The starting design is a 73-residue minibinder that lays its first two helices against an orphan protein from Gammaproteobacteria. All structures and binding effects described here are computed, not measured.

Target sequence: MKKHTIGLGCPNFDIAVYIANRPLIEPYPFLASLHSLSHDEIAHIGKHCGNGWRKVFNVYAKLLYSLDNKHFAHFQTEPTWQAYRDKTLLQTGSGTALLFSAPILKPHRNTIHIICGRTYANELQRTAQINSSWVWLNDEFAIDKNNKVIVCPYFDYRQLSNIKIEFLAQQLLVLTQTLKGSA

Starting binder sequence: SPDEEFDRKYKRADEVIDKLFKLGGDSAKIDALEEVFENFVDKAKKGTLTAEDLEKVRNALKDLEDMLEEAQQ

The target site is rich in lysine and arginine. From binder helix 1, Tyr10 rests against target Arg158, Asp14 pairs with target Lys55, and Phe21 covers a patch around target Lys47. From helix 2, Asp31, Glu34, Glu35 and Glu38 form salt bridges across the target's Arg54, Lys62 and Arg85, while the binder's Asn39 and Asp42 hydrogen-bond to target Asn162 and Ser161.

Each variant is made from, and compared with, the current lead, which at first is the starting design.

## Variant 1

What does Glu34→Leu, in binder helix 2, do to binding?

Prediction: Predicted affinity falls, so Glu34 stays. Leucine makes contact with target Tyr157 but gives up the salt bridge to target Arg54. The nonpolar contact apparently cannot repay the loss of the charge pair.

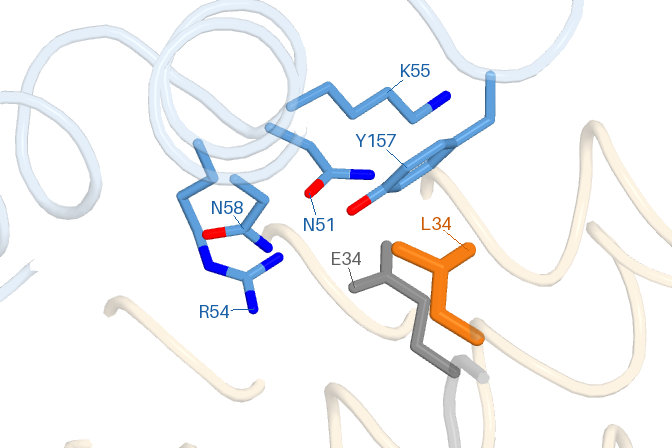
Glu34→Leu, with the old side chain in gray, the new one in orange, and target Asn51, Arg54, Lys55, Asn58 and Tyr157 in blue. Only one of the repeated predictions is pictured each time, with dashes for its possible hydrogen bonds; the description keeps to bonds found in a majority of the models.

## Variant 2

How does Lys11→Trp, in helix 1, fare?

Prediction: It comes out about level in the prediction and is not kept. Lysine only grazes target Arg158, whereas tryptophan lies against it. The binder's Tyr10 and Val41 already contact that arginine, so another ring may add little.

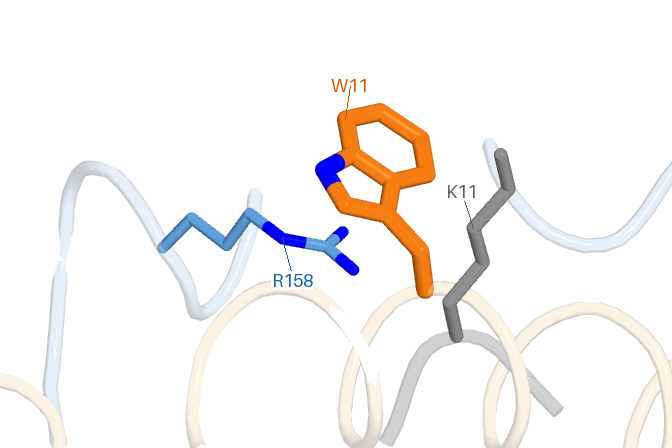
Lys11→Trp beside target Arg158.

## Variant 3

What follows from Ser27→Gln, early in helix 2?

Prediction: Predicted affinity hardly moves, and serine stays. Serine brushes target Arg85, and the longer glutamine brushes target Asp86 as well without forming a firm interaction, as might be expected at the rim of an interface.

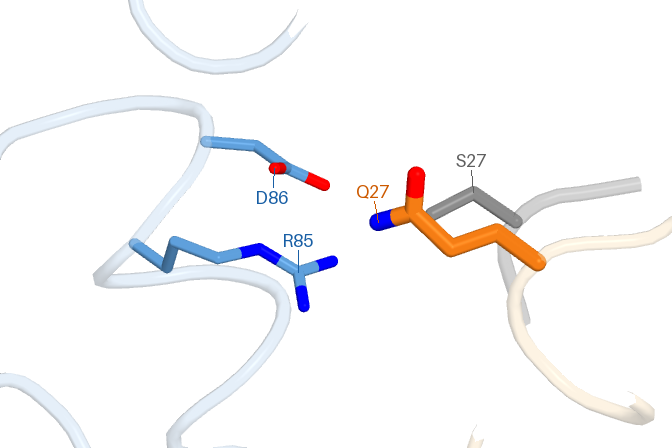
Ser27→Gln near target Arg85 and Asp86.

## Variant 4

How does the complex respond to Phe21→Ile in helix 1?

Prediction: The mutation is predicted to stabilize the complex, and this variant becomes the current lead. Isoleucine keeps the contacts with target Lys47 and Arg54 but drops those with Ala43 and Gly46, and binder Asp14 loses a hydrogen bond to target Asn51. These losses do not explain the gain, though a compact, branched side chain may fit the nonpolar stems of lysine and arginine more comfortably.

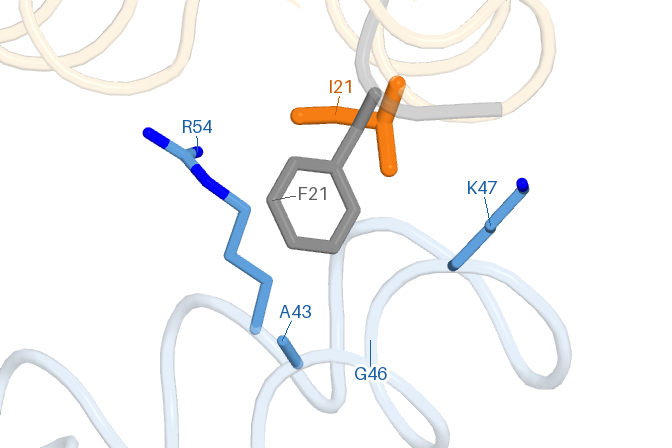
Phe21→Ile with target Ala43, Gly46, Lys47 and Arg54.

## Variant 5

What happens when Asp31→Glu lengthens an acidic side chain in helix 2?

Prediction: The variant is predicted to bind more tightly, so Glu31 joins Ile21 in the current lead. Aspartate bridges to target Arg54 and Arg85, while glutamate pairs with Arg85 alone. Elsewhere, the backbone of binder Asp14 gains a hydrogen bond to target Asn51. The extra reach may improve the geometry at Arg85 or let the binder settle differently.

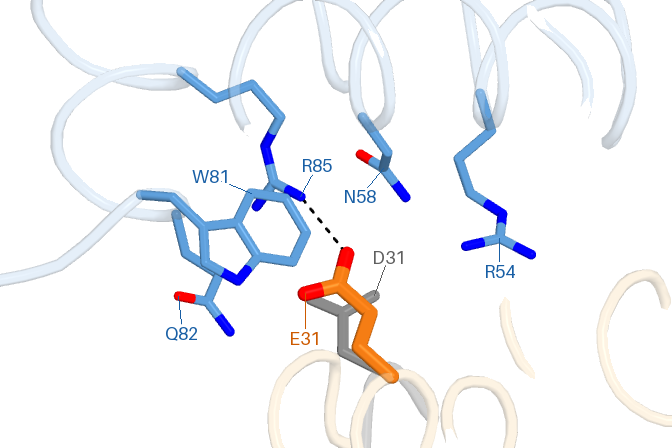
Asp31→Glu among target Arg54, Asn58, Trp81, Gln82 and Arg85.

## Variant 6

Does Lys22→Leu, in helix 1, change binding?

Prediction: The variant comes out behind in the prediction and is set aside. Either side chain only skims target Lys47, and binder Asp18 even gains contact with target Asn51, including a hydrogen bond to its backbone. The contacts leave this decline unexplained.

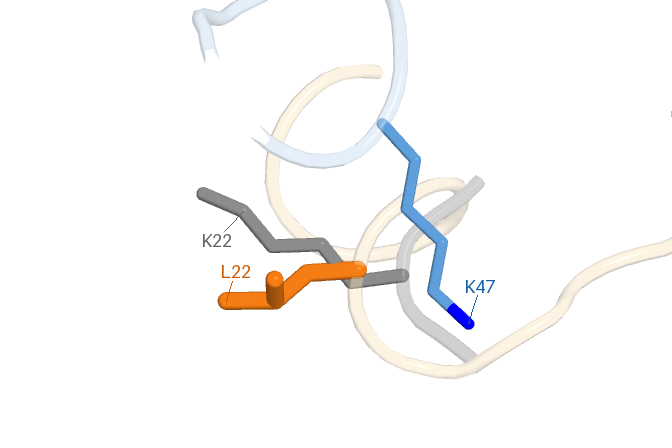
Lys22→Leu next to target Lys47.

## Variant 7

What is the effect of Glu34→Asp, which shortens a helix 2 side chain but keeps its charge?

Prediction: The variant is predicted to bind more weakly, and Glu34 remains. Aspartate still pairs with target Arg54. Target Asn51, however, loses its hydrogen bond to the backbone of binder Asp14 and gains one, through its own backbone, to binder Asp18. The shorter acid may hold its salt bridge only by shifting the binder.

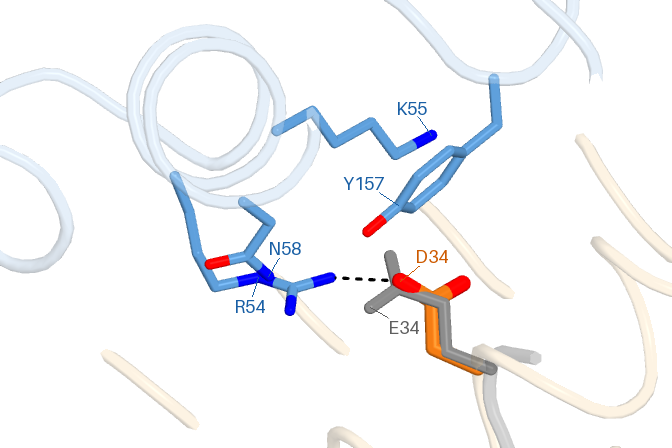
Glu34→Asp with target Arg54, Lys55, Asn58 and Tyr157.

## Variant 8

Where does Glu38→Tyr, in helix 2, leave the design?

Prediction: Modelled binding is about the same, so the current lead stands. Tyrosine keeps the contact with target Tyr157 but loses the salt bridge to target Lys62. Meanwhile binder Asp7 pairs with target Arg158, and binder Asp14 adds hydrogen bonding and packing with target Asn51. The changes may roughly cancel.

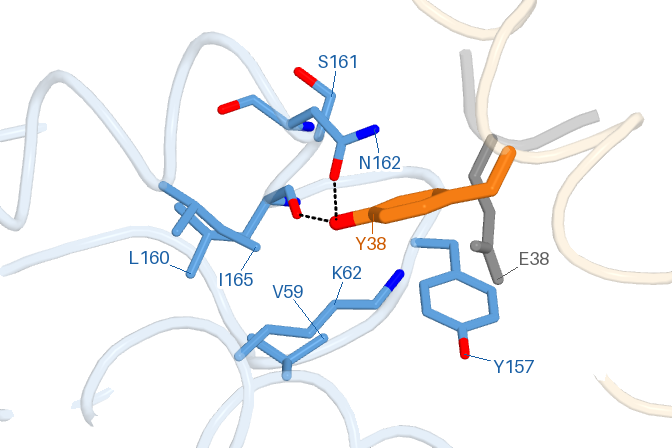
Glu38→Tyr amid target residues including Val59, Lys62, Tyr157 and Asn162.

## Variant 9

What about Glu38→Asn, a small neutral amide at the same position?

Prediction: Predicted affinity rises, and Asn38 is carried forward with Ile21 and Glu31. Asparagine also gives up the bridge to target Lys62 and stays against target Tyr157. Binder Glu35, which pairs with Lys62 itself, gains a hydrogen bond to target Asn162. Removing a neighboring acid may free Glu35 to take a better position.

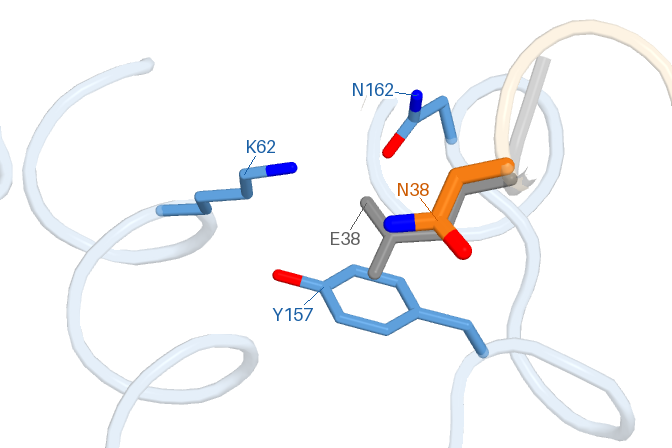
Glu38→Asn beside target Lys62, Tyr157 and Asn162.

## Variant 10

How does an aromatic ring early in helix 2, Ser27→Tyr, affect the complex?

Prediction: Computed stability is essentially unchanged, and Ser27 is retained. Serine's faint contact with target Arg85 widens to include Ala43 and Arg54, but all remain glancing. Binder Glu31 also gains a salt bridge to target Arg54, with no evident net benefit.

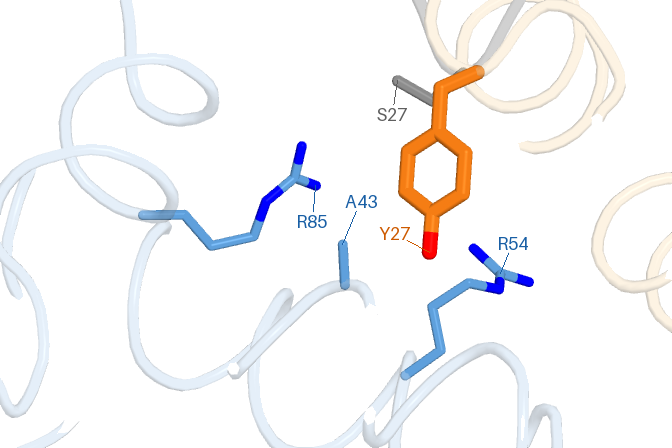
Ser27→Tyr near target Ala43, Arg54 and Arg85.

## Variant 11

What does the charge reversal Asp42→Arg do, late in helix 2?

Prediction: It is predicted to destabilize the complex and is dropped. Arginine still leans on target Ile163 but lacks aspartate's hydrogen bond to target Ser161. That loss is a likely cause, and extra positive charge near target Lys164 may add to it.

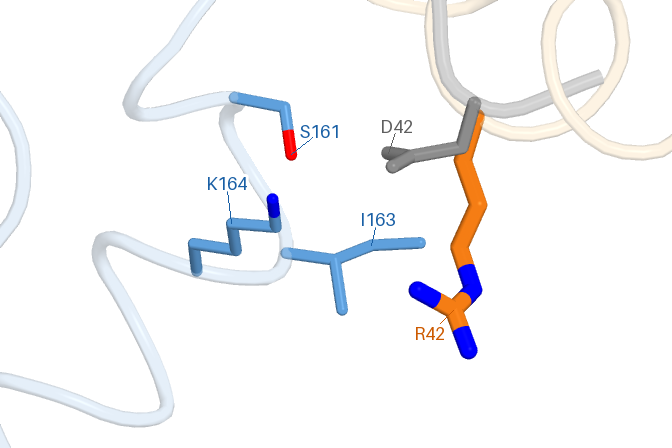
Asp42→Arg with target Ser161, Ile163 and Lys164.

## Variant 12

How does Asn39→Met, in helix 2, compare with the current lead?

Prediction: The two are about even in predicted affinity, so Asn39 stays. Methionine replaces the hydrogen bond to target Asn162 with a light touch. That bond seems dispensable, perhaps because binder Glu35 also engages Asn162.

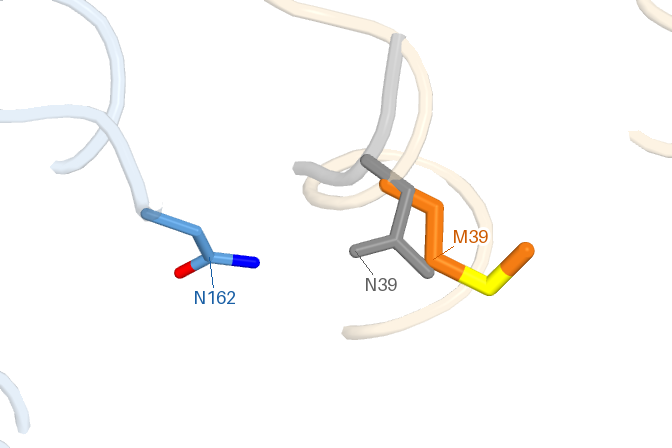
Asn39→Met next to target Asn162.

## Variant 13

What does Glu34→Asp do now that the binder carries Asn38?

Prediction: Predicted affinity falls sharply, and glutamate is kept. The salt bridge to target Arg54 again survives, but binder Val41 loses its packing against target Arg158, and binder Asp14 bonds to target Asn51 through its side chain in place of its backbone. Reaching Arg54 with a shorter acid may pull other parts of the interface out of position.

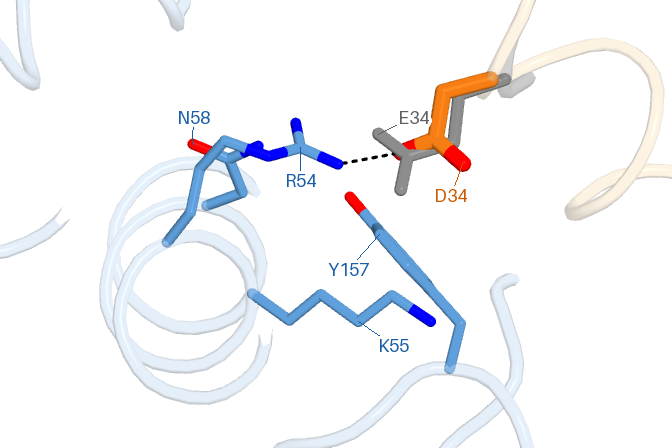
Glu34→Asp among target Arg54, Lys55, Asn58 and Tyr157.

## Variant 14

What comes of Asn38→Asp, which swaps the helix 2 amide for an acid of similar size?

Prediction: Weaker binding is predicted, so Asn38 remains. Both residues sit against target Tyr157, and the contacts show no cause. Since their shapes are so alike, charge is the likely culprit, perhaps through repulsion from the binder's Glu34 and Glu35.

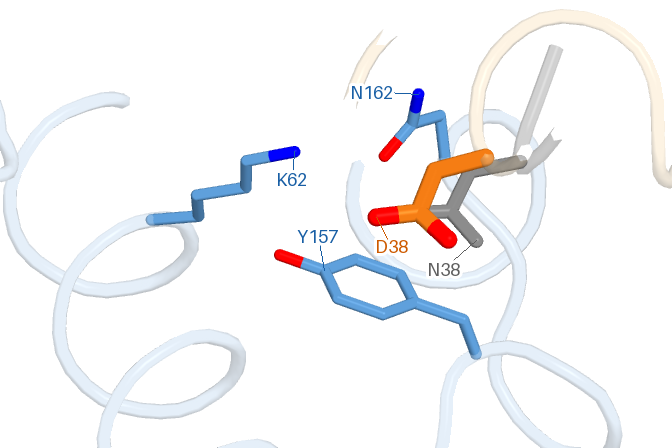
Asn38→Asp beside target Lys62, Tyr157 and Asn162.

## Variant 15

How does the design respond when Glu31→Asn removes a charge from helix 2?

Prediction: It falls behind the current lead in the prediction and is not adopted. The salt bridge to target Arg85 gives way to slight contacts with target Arg54, Asn58, Gln82 and Arg85. A short, neutral amide seems a poor substitute for an acid between these arginines.

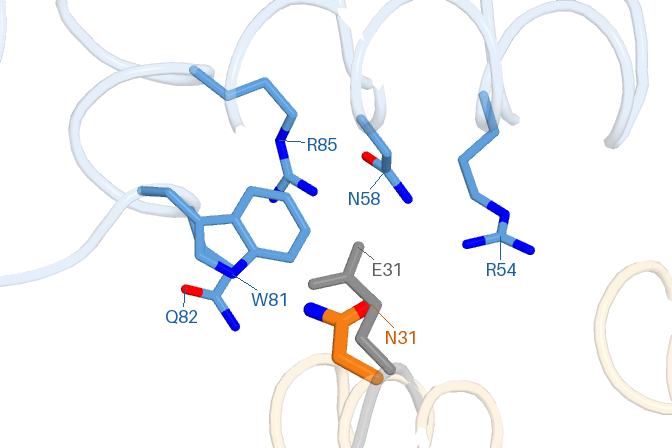
Glu31→Asn with target Arg54, Asn58, Trp81, Gln82 and Arg85.

## Variant 16

What happens with Glu31→Lys, a positive charge at that position?

Prediction: The variant is predicted to bind far more weakly, and Glu31 stays. The modelled arrangement is too uncertain for new contacts to be described. Lysine cannot replace the salt bridge to target Arg85 and would plausibly be repelled by both that residue and target Arg54.

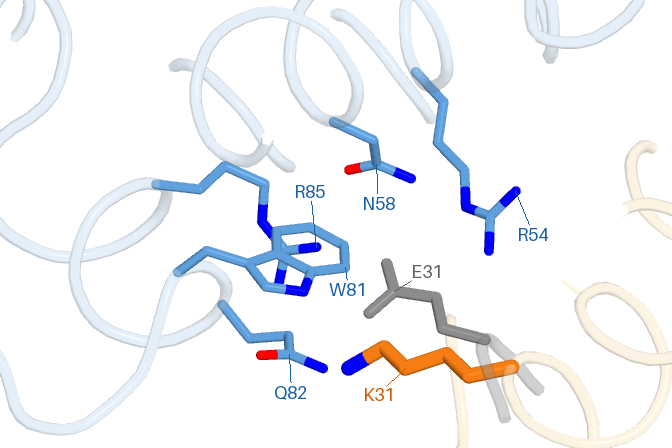
Glu31→Lys among target Arg54, Asn58, Trp81, Gln82 and Arg85.

## Variant 17

How does the nonpolar mutation Asn38→Leu fare in helix 2?

Prediction: Predicted affinity holds roughly steady, and the current lead is unchanged. Leucine rests against target Tyr157 as asparagine does, suggesting that the amide itself is not essential.

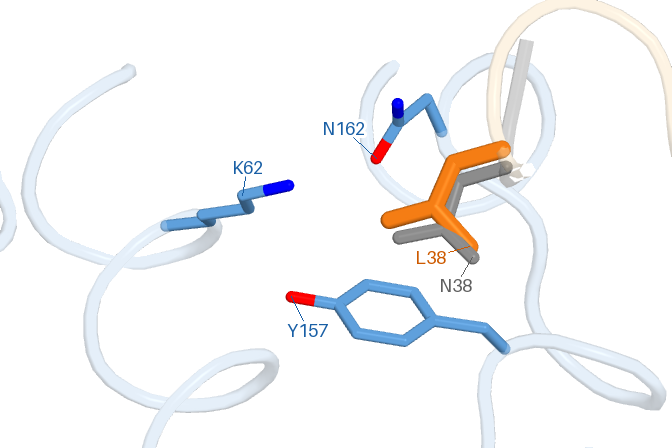
Asn38→Leu near target Lys62, Tyr157 and Asn162.

## The final design

The best design overall is variant 9, carrying Phe21→Ile/Asp31→Glu/Glu38→Asn. It comes out far ahead of the starting design in the prediction, and its interface is modelled with confidence.

Final binder sequence: SPDEEFDRKYKRADEVIDKLIKLGGDSAKIEALEEVFNNFVDKAKKGTLTAEDLEKVRNALKDLEDMLEEAQQ

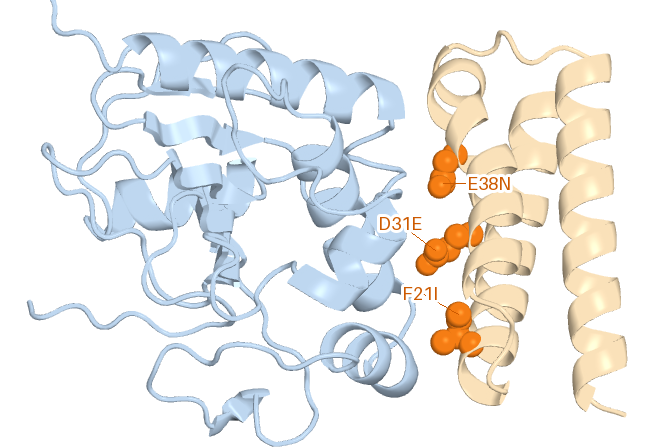
The whole final complex, with the target in pale blue, the binder in pale orange, and side chains that differ from the start as orange spheres.

## What this target wants

The predictions favor well-placed acids against this basic surface. Glutamate does best among the residues tried at binder positions 31 and 34, facing target Arg85 and Arg54 respectively. Length matters as well as charge, since aspartate forms salt bridges at both positions yet does worse. At binder position 42, aspartate bonded to target Ser161 is preferred to arginine.

Binder position 38, against target Tyr157, leans toward a neutral residue of modest size: asparagine and leucine do about equally well, both acids trail asparagine, and tyrosine only matches glutamate. At position 21, isoleucine is favored over phenylalanine against target Lys47 and Arg54. The binder's Tyr10, Asp14, Glu35, Val41 and Lys45 also support the modelled interface, though no variant tests them. The mutations tried at binder positions 11, 27 and 39 make little difference.

The predictions argue most strongly against lysine at binder position 31 and against shortening Glu34. They also disfavor leucine at 22 or 34, asparagine at 31, aspartate at 38 and arginine at 42.